Mutations in a minibinder designed against Protein S100-G-like

The target was Protein S100-G-like from Acipenseroidei.

Target sequence: MSGLQPLEKNLLEIIALFNRYAKKEGHTKTLSKREASELISKELPNFMGKCDPKNVPDLDGDGEMTFEEFTVMILTVANAFNEMINSY

Starting binder sequence: SNLSPEEELALKIKTLKLLTYYYLVGMASYDTMLENFKKMLIAEGVSEEEANRIAAKNKEKHEKKMAELKEVIEKLAADIASQ

Predicted complex (target, then binder):
Amino acid sequence: MSGLQPLEKNLLEIIALFNRYAKKEGHTKTLSKREASELISKELPNFMGKCDPKNVPDLDGDGEMTFEEFTVMILTVANAFNEMINSY
Amino acid sequence: SNLSPEEELALKIKTLKLLTYYYLVGMASYDTMLENFKKMLIAEGVSEEEANRIAAKNKEKHEKKMAELKEVIEKLAADIASQ
């Protein structure tokens, strides 16, 4: 780990963050709506505010967010703020 | 393509799911993110009038992007359904 560049460290931190929240309930590879809302509320409060579990997007109705969906959410947030920052 | 028909269909379905998820996040979250960005601008010394103008500009861009994305999603869904 000592040879990692800052971006590599940031990516590993995102992976570790997902896994930390996913371990709180029975599905260790996915986030429940409650785990996802907790992650958003604790880790992104200044960007996304407090998140109610019922407002977490859920395509399948199974109540679970995969890591792939989590990365899409992260990129959505990052892209939105990048556009806002560069618009003024 | 080097993919079998089954592999191509599976990829299309996966792509549709991820694009739809991106759309749903964008639709569900943008207004909150925009309001928080506006508060950050005001805290940095931007006037409320200018912050409102910037927010309105970004909201219009977002709405256009979401409409375009929805059209892409609908076309992909129709393509999958024709299989």

All structures and outcomes described here were computed with a structure prediction model, not measured, and real binding may differ.

The first variant carried Ile54Leu, in the binder's second helix, where isoleucine packed against target Tyr88. By the model, it was about as likely to bind as the starting sequence, which remained the working design. Leucine kept the contact, suggesting that either isomer offered a suitable nonpolar surface to the tyrosine ring.

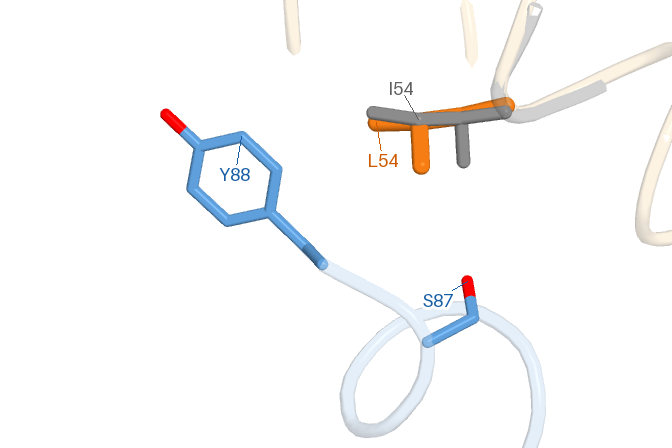
Ile54Leu beside target Ser87 and Tyr88, with the old side chain in gray, the new one in orange and target residues in blue. Only one of the repeated predictions is pictured each time, with dashes for its possible hydrogen bonds; a bond that most other predictions lack is treated as absent in the text.

Val25Ile altered a residue of the binder's first helix that rested on target Pro57, Met73 and Thr76. The predicted likelihood of binding was essentially unchanged, and valine was retained. Isoleucine kept Met73 and Thr76 but exchanged Pro57 for target Val72, while binder Ser29 came to rest on target Met48. The extra carbon apparently redistributed the packing without improving it.

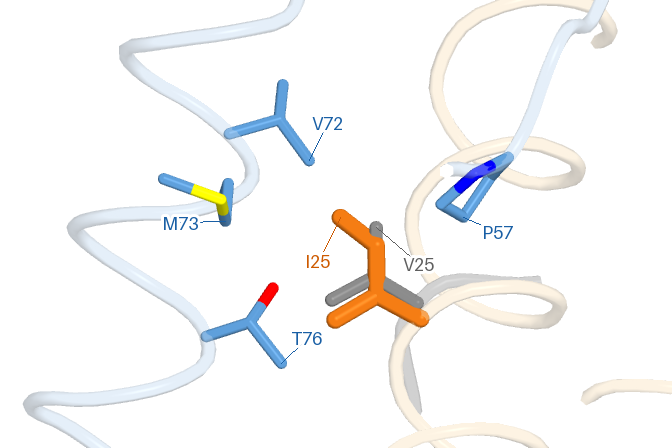
Val25Ile with target Pro57, Val72, Met73 and Thr76.

Phe37Arg replaced a first-helix ring that lay against target Phe81, Met84, Ile85 and Tyr88. The model rated this variant less likely to bind, and it was discarded. No reliable pose was obtained, so the arginine's contacts were unknown. A charged group was probably a poor substitute in this hydrophobic patch, where it would have had to shed water without an acidic partner.

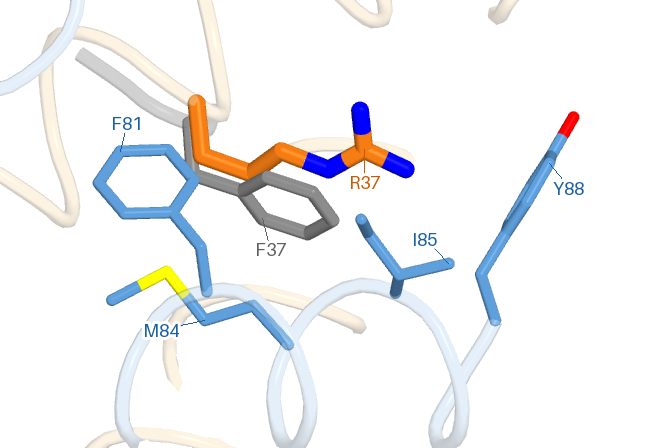
Phe37Arg with target Phe81, Met84, Ile85 and Tyr88.

Ile54Met returned to the isoleucine that packed on target Tyr88. Binding was predicted to be neither more nor less likely, so the working design stood. Methionine also reached Tyr88. Together with the leucine result, this suggested that the exposed shape of the side chain mattered little among nonpolar residues of this size.

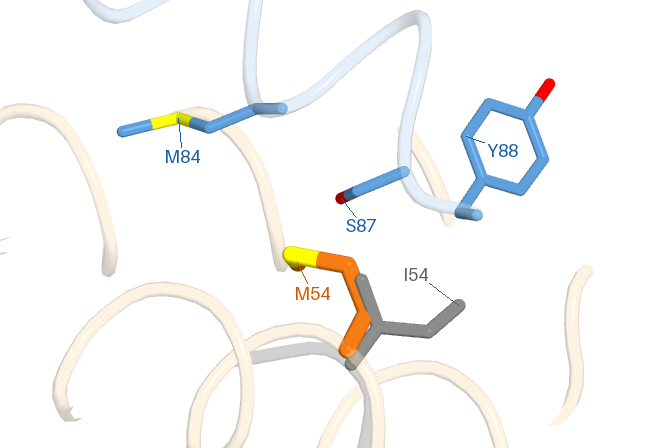
Ile54Met with target Met84, Ser87 and Tyr88.

Ala28Pro/Met33Ile/Leu34Ile changed three positions in the first helix. Ala28 had only grazed target Asn55, Met33 had nestled among target Met48, Val77, Ala80 and Phe81, and Leu34 had leaned on target Met84. This variant was far less likely to bind, by the model, and was dropped. The complex could not be placed with confidence. Proline may have distorted the helix, and the branched isoleucines may have fitted less well than the residues they replaced, but the effects could not be separated.

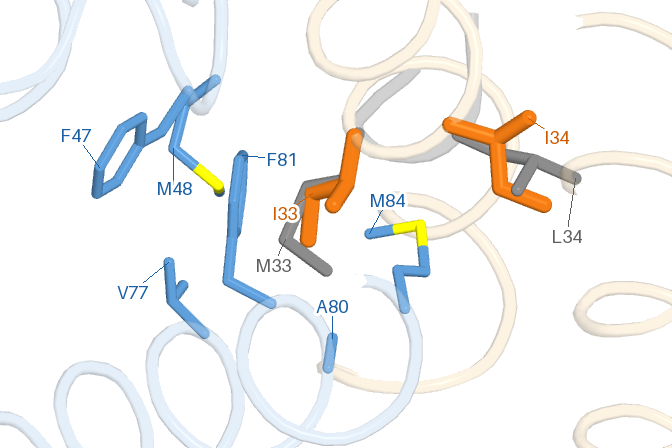
Met33Ile and Leu34Ile with target Phe47, Met48, Val77, Ala80, Phe81 and Met84.

Lys57Glu reversed the charge of a second-helix residue in marginal contact with target Ser87. The model registered no real change in the likelihood of binding, and lysine was kept. Glutamate made no persistent contact with the target, consistent with a peripheral position where charge had little influence.

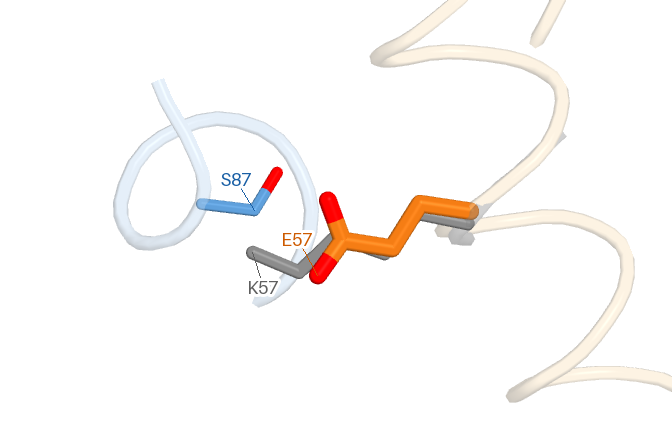
Lys57Glu near target Ser87.

Thr20Asp/Tyr21Ser/Gly26Gln also fell within the first helix. Thr20 had packed on target Leu59, Tyr21 had spread across target Pro57, Leu59, Glu69 and Val72, and Gly26 had just brushed target Thr76. Binding became less likely in the prediction, and the set was rejected. The pose was too uncertain to assign contacts. Losing the broad tyrosine ring was a plausible cause, as was placing a carboxylate beside Leu59, although none of the three mutations was examined alone.

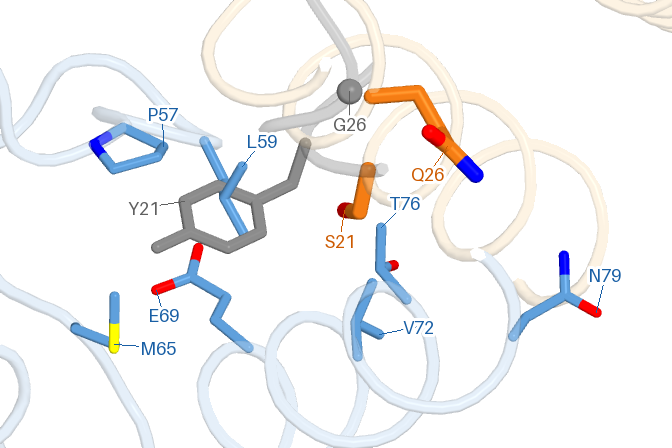
Tyr21Ser and Gly26Gln with target Pro57, Leu59, Met65, Glu69, Val72, Thr76 and Asn79.

In Tyr30Trp/Met33Pro/Phe37Trp, the replaced residues were Tyr30, which touched target Ala80, and Met33 and Phe37, which together covered target Met48, Val77, Ala80, Phe81, Met84, Ile85 and Tyr88. The model judged the variant much less likely to bind, leaving the working design as it was. No dependable arrangement of the chains emerged. Proline lacks the amide hydrogen needed for helical hydrogen bonding and could not have matched methionine's reach, while the bulkier tryptophans may have crowded the interface. Any of these could have contributed.

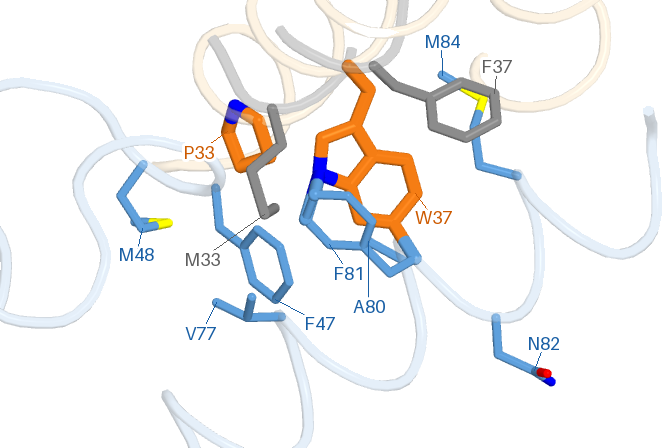
Met33Pro and Phe37Trp with target Phe47, Met48, Val77, Ala80, Phe81, Asn82 and Met84.

Thr20Glu/Leu24Phe/Met33Ala combined mutations of Thr20, which lay on target Leu59, Leu24, which skimmed target Pro57 and Leu59, and Met33, which sat among target Met48, Val77, Ala80 and Phe81. By the model, this combination was less likely to bind, and it was not carried forward. Its contacts could not be established. Alanine might have left a cavity where methionine had been, though the new charge at position 20 or the ring at position 24 could also have been responsible.

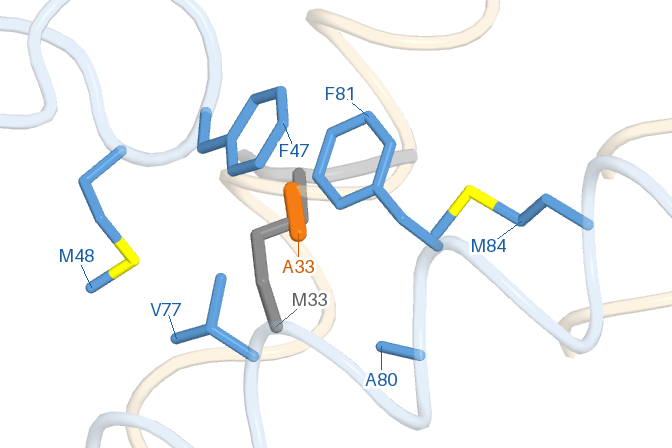
Met33Ala with target Phe47, Met48, Val77, Ala80, Phe81 and Met84.

Thr20Ser removed a methyl group from the threonine facing target Leu59. The variant was predicted to be about as likely to bind as the working design and was not adopted. Serine still touched Leu59, and binder Leu24 settled onto target Pro57. Either the methyl group had contributed little, or the neighboring contact made up for it.

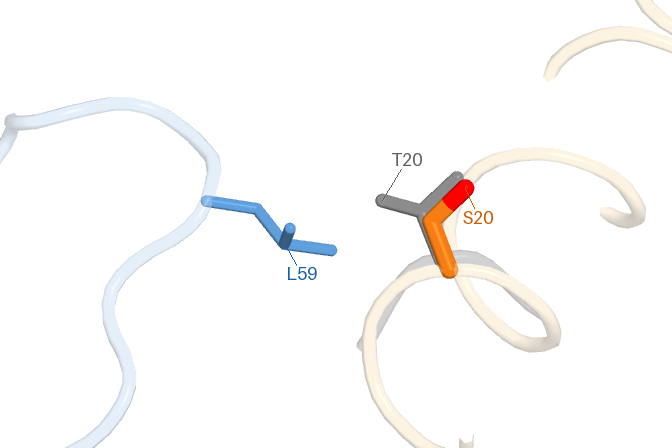
Thr20Ser beside target Leu59.

Thr20Ile exchanged the hydroxyl of the same threonine, next to target Leu59, for an ethyl group. This made binding more likely, by the model, and the variant became the working design. Isoleucine packed on Leu59 with no new partner, so the gain probably came from a better match between two nonpolar side chains. That reading fitted the neutral result for serine and the poorer results for the combinations containing aspartate or glutamate here.

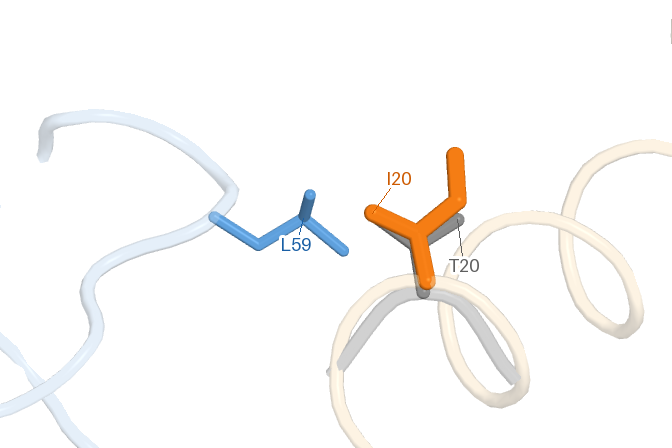
Thr20Ile beside target Leu59.

Lys17Arg, made on this new background, altered a first-helix lysine that also lay against target Leu59. The predicted likelihood of binding held steady, and lysine stayed. Arginine preserved the packing and added a salt bridge to target Asp60. The bridge brought no evident benefit, perhaps because water competes effectively for charged groups at the edge of an interface.

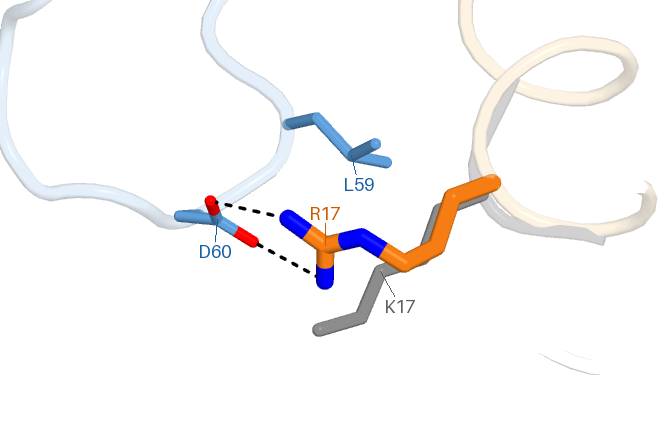
Lys17Arg with target Leu59 and Asp60.

Thr32Glu introduced a charge at a first-helix position that packed on target Met48. The model found the variant about equally likely to bind, and it was set aside. Glutamate maintained the Met48 contact, possibly using its methylene groups while the carboxylate remained in solvent.

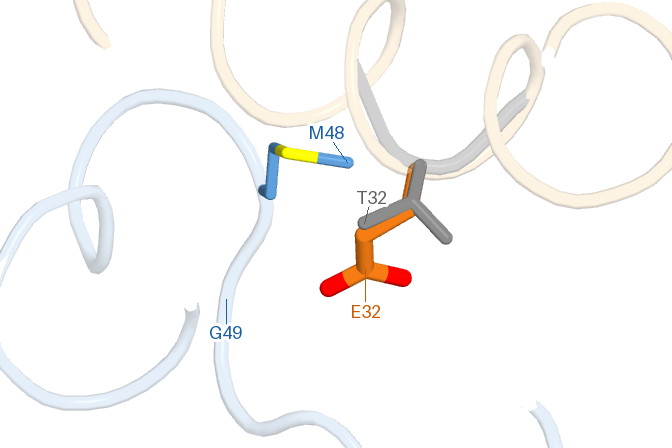
Thr32Glu with target Met48 and Gly49.

Ser29Phe placed an aromatic ring in the first helix, where serine had made only glancing contact with target Met48. The variant was far more likely to bind, by the model, and replaced the working design. Phenylalanine packed against target Met48, Cys51 and Pro57. Elsewhere, binder Leu24 gained packing on target Leu59, and binder Tyr30 lost a contact with target Met84. The ring appeared to fill a hydrophobic recess that serine had been too small and polar to occupy, and because this was a single mutation, the gain could be assigned to it.

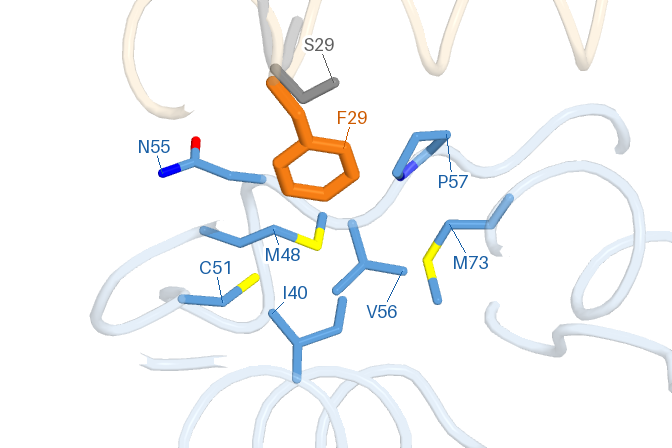
Ser29Phe with target Ile40, Met48, Cys51, Asn55, Val56, Pro57 and Met73.

Lys14His/Gly26His/Ile54Val spanned both helices. Lys14 had formed a salt bridge with target Glu68, Gly26 had no stable target contact in the working design, and Ile54 had packed on target Tyr88. The model rated binding more likely, and all three mutations entered the working design. His14 hydrogen-bonded to Glu68, His26 packed on target Thr76, and Val54 remained against Tyr88. Binder Phe29 additionally reached target Ile40, whereas binder Val25 lost target Pro57 and binder Tyr30 lost target Ala80. Replacing glycine may have added contact surface and steadied the helix, but no mutation could be credited individually, and glutamine at position 26 had belonged to a poorer combination.

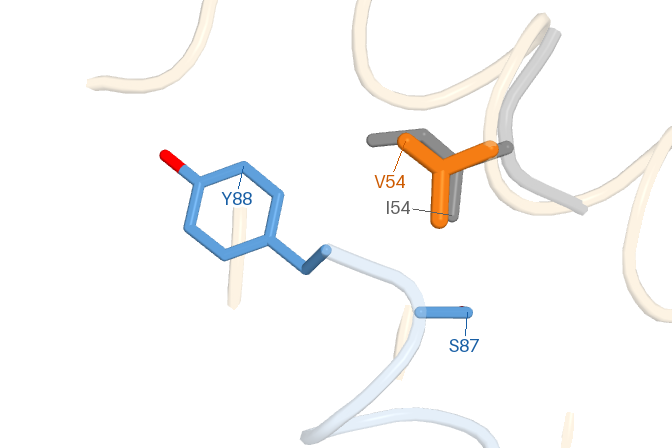
Ile54Val with target Ser87 and Tyr88.

Ser1Asn changed the binder's N-terminal residue, which had no lasting contact with the target. Binding was no more or less likely in the model, and serine was retained. Asparagine likewise stayed clear of the interface, as would be expected for a polar exchange at a distant chain end.

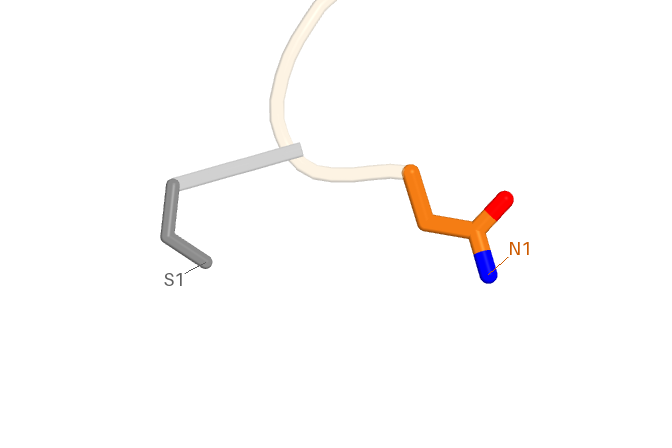
Ser1Asn, with the old binder superposed on the new pose and no target residue near enough to be drawn.

Thr32Pro substituted the first-helix threonine that rested on target Met48. The predicted likelihood of binding was about the same, and the working design was left unaltered. Proline only grazed target Phe47 and Met48, and binder Asn36 lost its hydrogen bond to the Phe47 backbone. The contacts did not explain why these losses, or a proline within the helix, were tolerated.

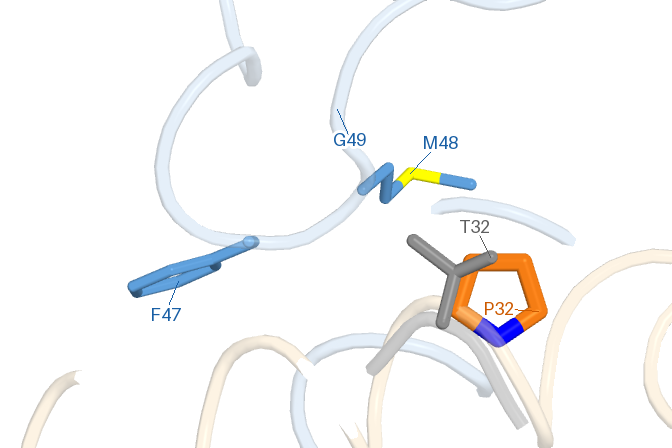
Thr32Pro with target Phe47, Met48 and Gly49.

The best design overall was Lys14His/Thr20Ile/Gly26His/Ser29Phe/Ile54Val. By the model, it was far more likely to bind than the starting design, and its interface was predicted with confidence.

Final binder sequence: SNLSPEEELALKIHTLKLLIYYYLVHMAFYDTMLENFKKMLIAEGVSEEEANRVAAKNKEKHEKKMAELKEVIEKLAADIASQ

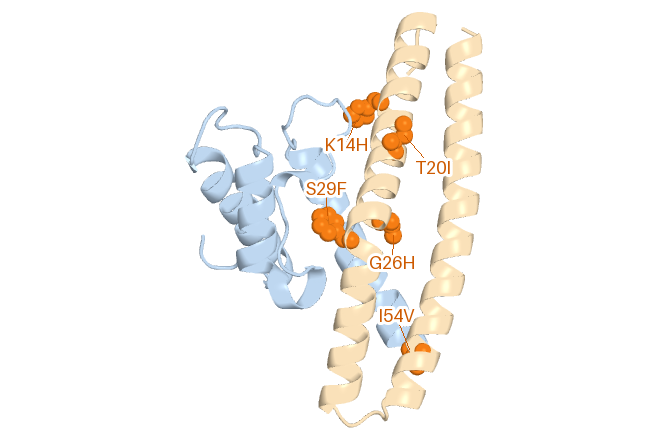
The final complex, with the target in pale blue, the binder in pale orange and the side chains that differ from the start as orange spheres.

The predictions favored a largely nonpolar binding face carried by the binder's first helix. The clearest preferences were for an aromatic ring at position 29, against target Ile40, Met48, Cys51 and Pro57, and an aliphatic residue at position 20, against target Leu59. Phe37 supplied a needed hydrophobic group over target Phe81, Met84 and Ile85. The flexible Met33, among target Met48, Val77, Ala80 and Phe81, and the broad Tyr21, over target Pro57, Glu69 and Val72, also appeared worth preserving, although they were only mutated in combinations. Binder Tyr22, Val25 and His26 extended the face over target Thr76.

Around this core, target Tyr88 accepted several nonpolar side chains at binder position 54, and binder positions 32 and 57 tolerated glutamate. Polar contacts in the final model linked binder His14 to target Glu68, binder Asn36 to the target Phe47 backbone, binder Asn58 to target Ser87 and binder Lys65 to target Glu83, but adding a salt bridge from position 17 offered no predicted advantage. The predictions argued against arginine at position 37 and, less directly, against acidic residues at position 20, small residues at positions 21 and 33, and proline at positions 28 and 33.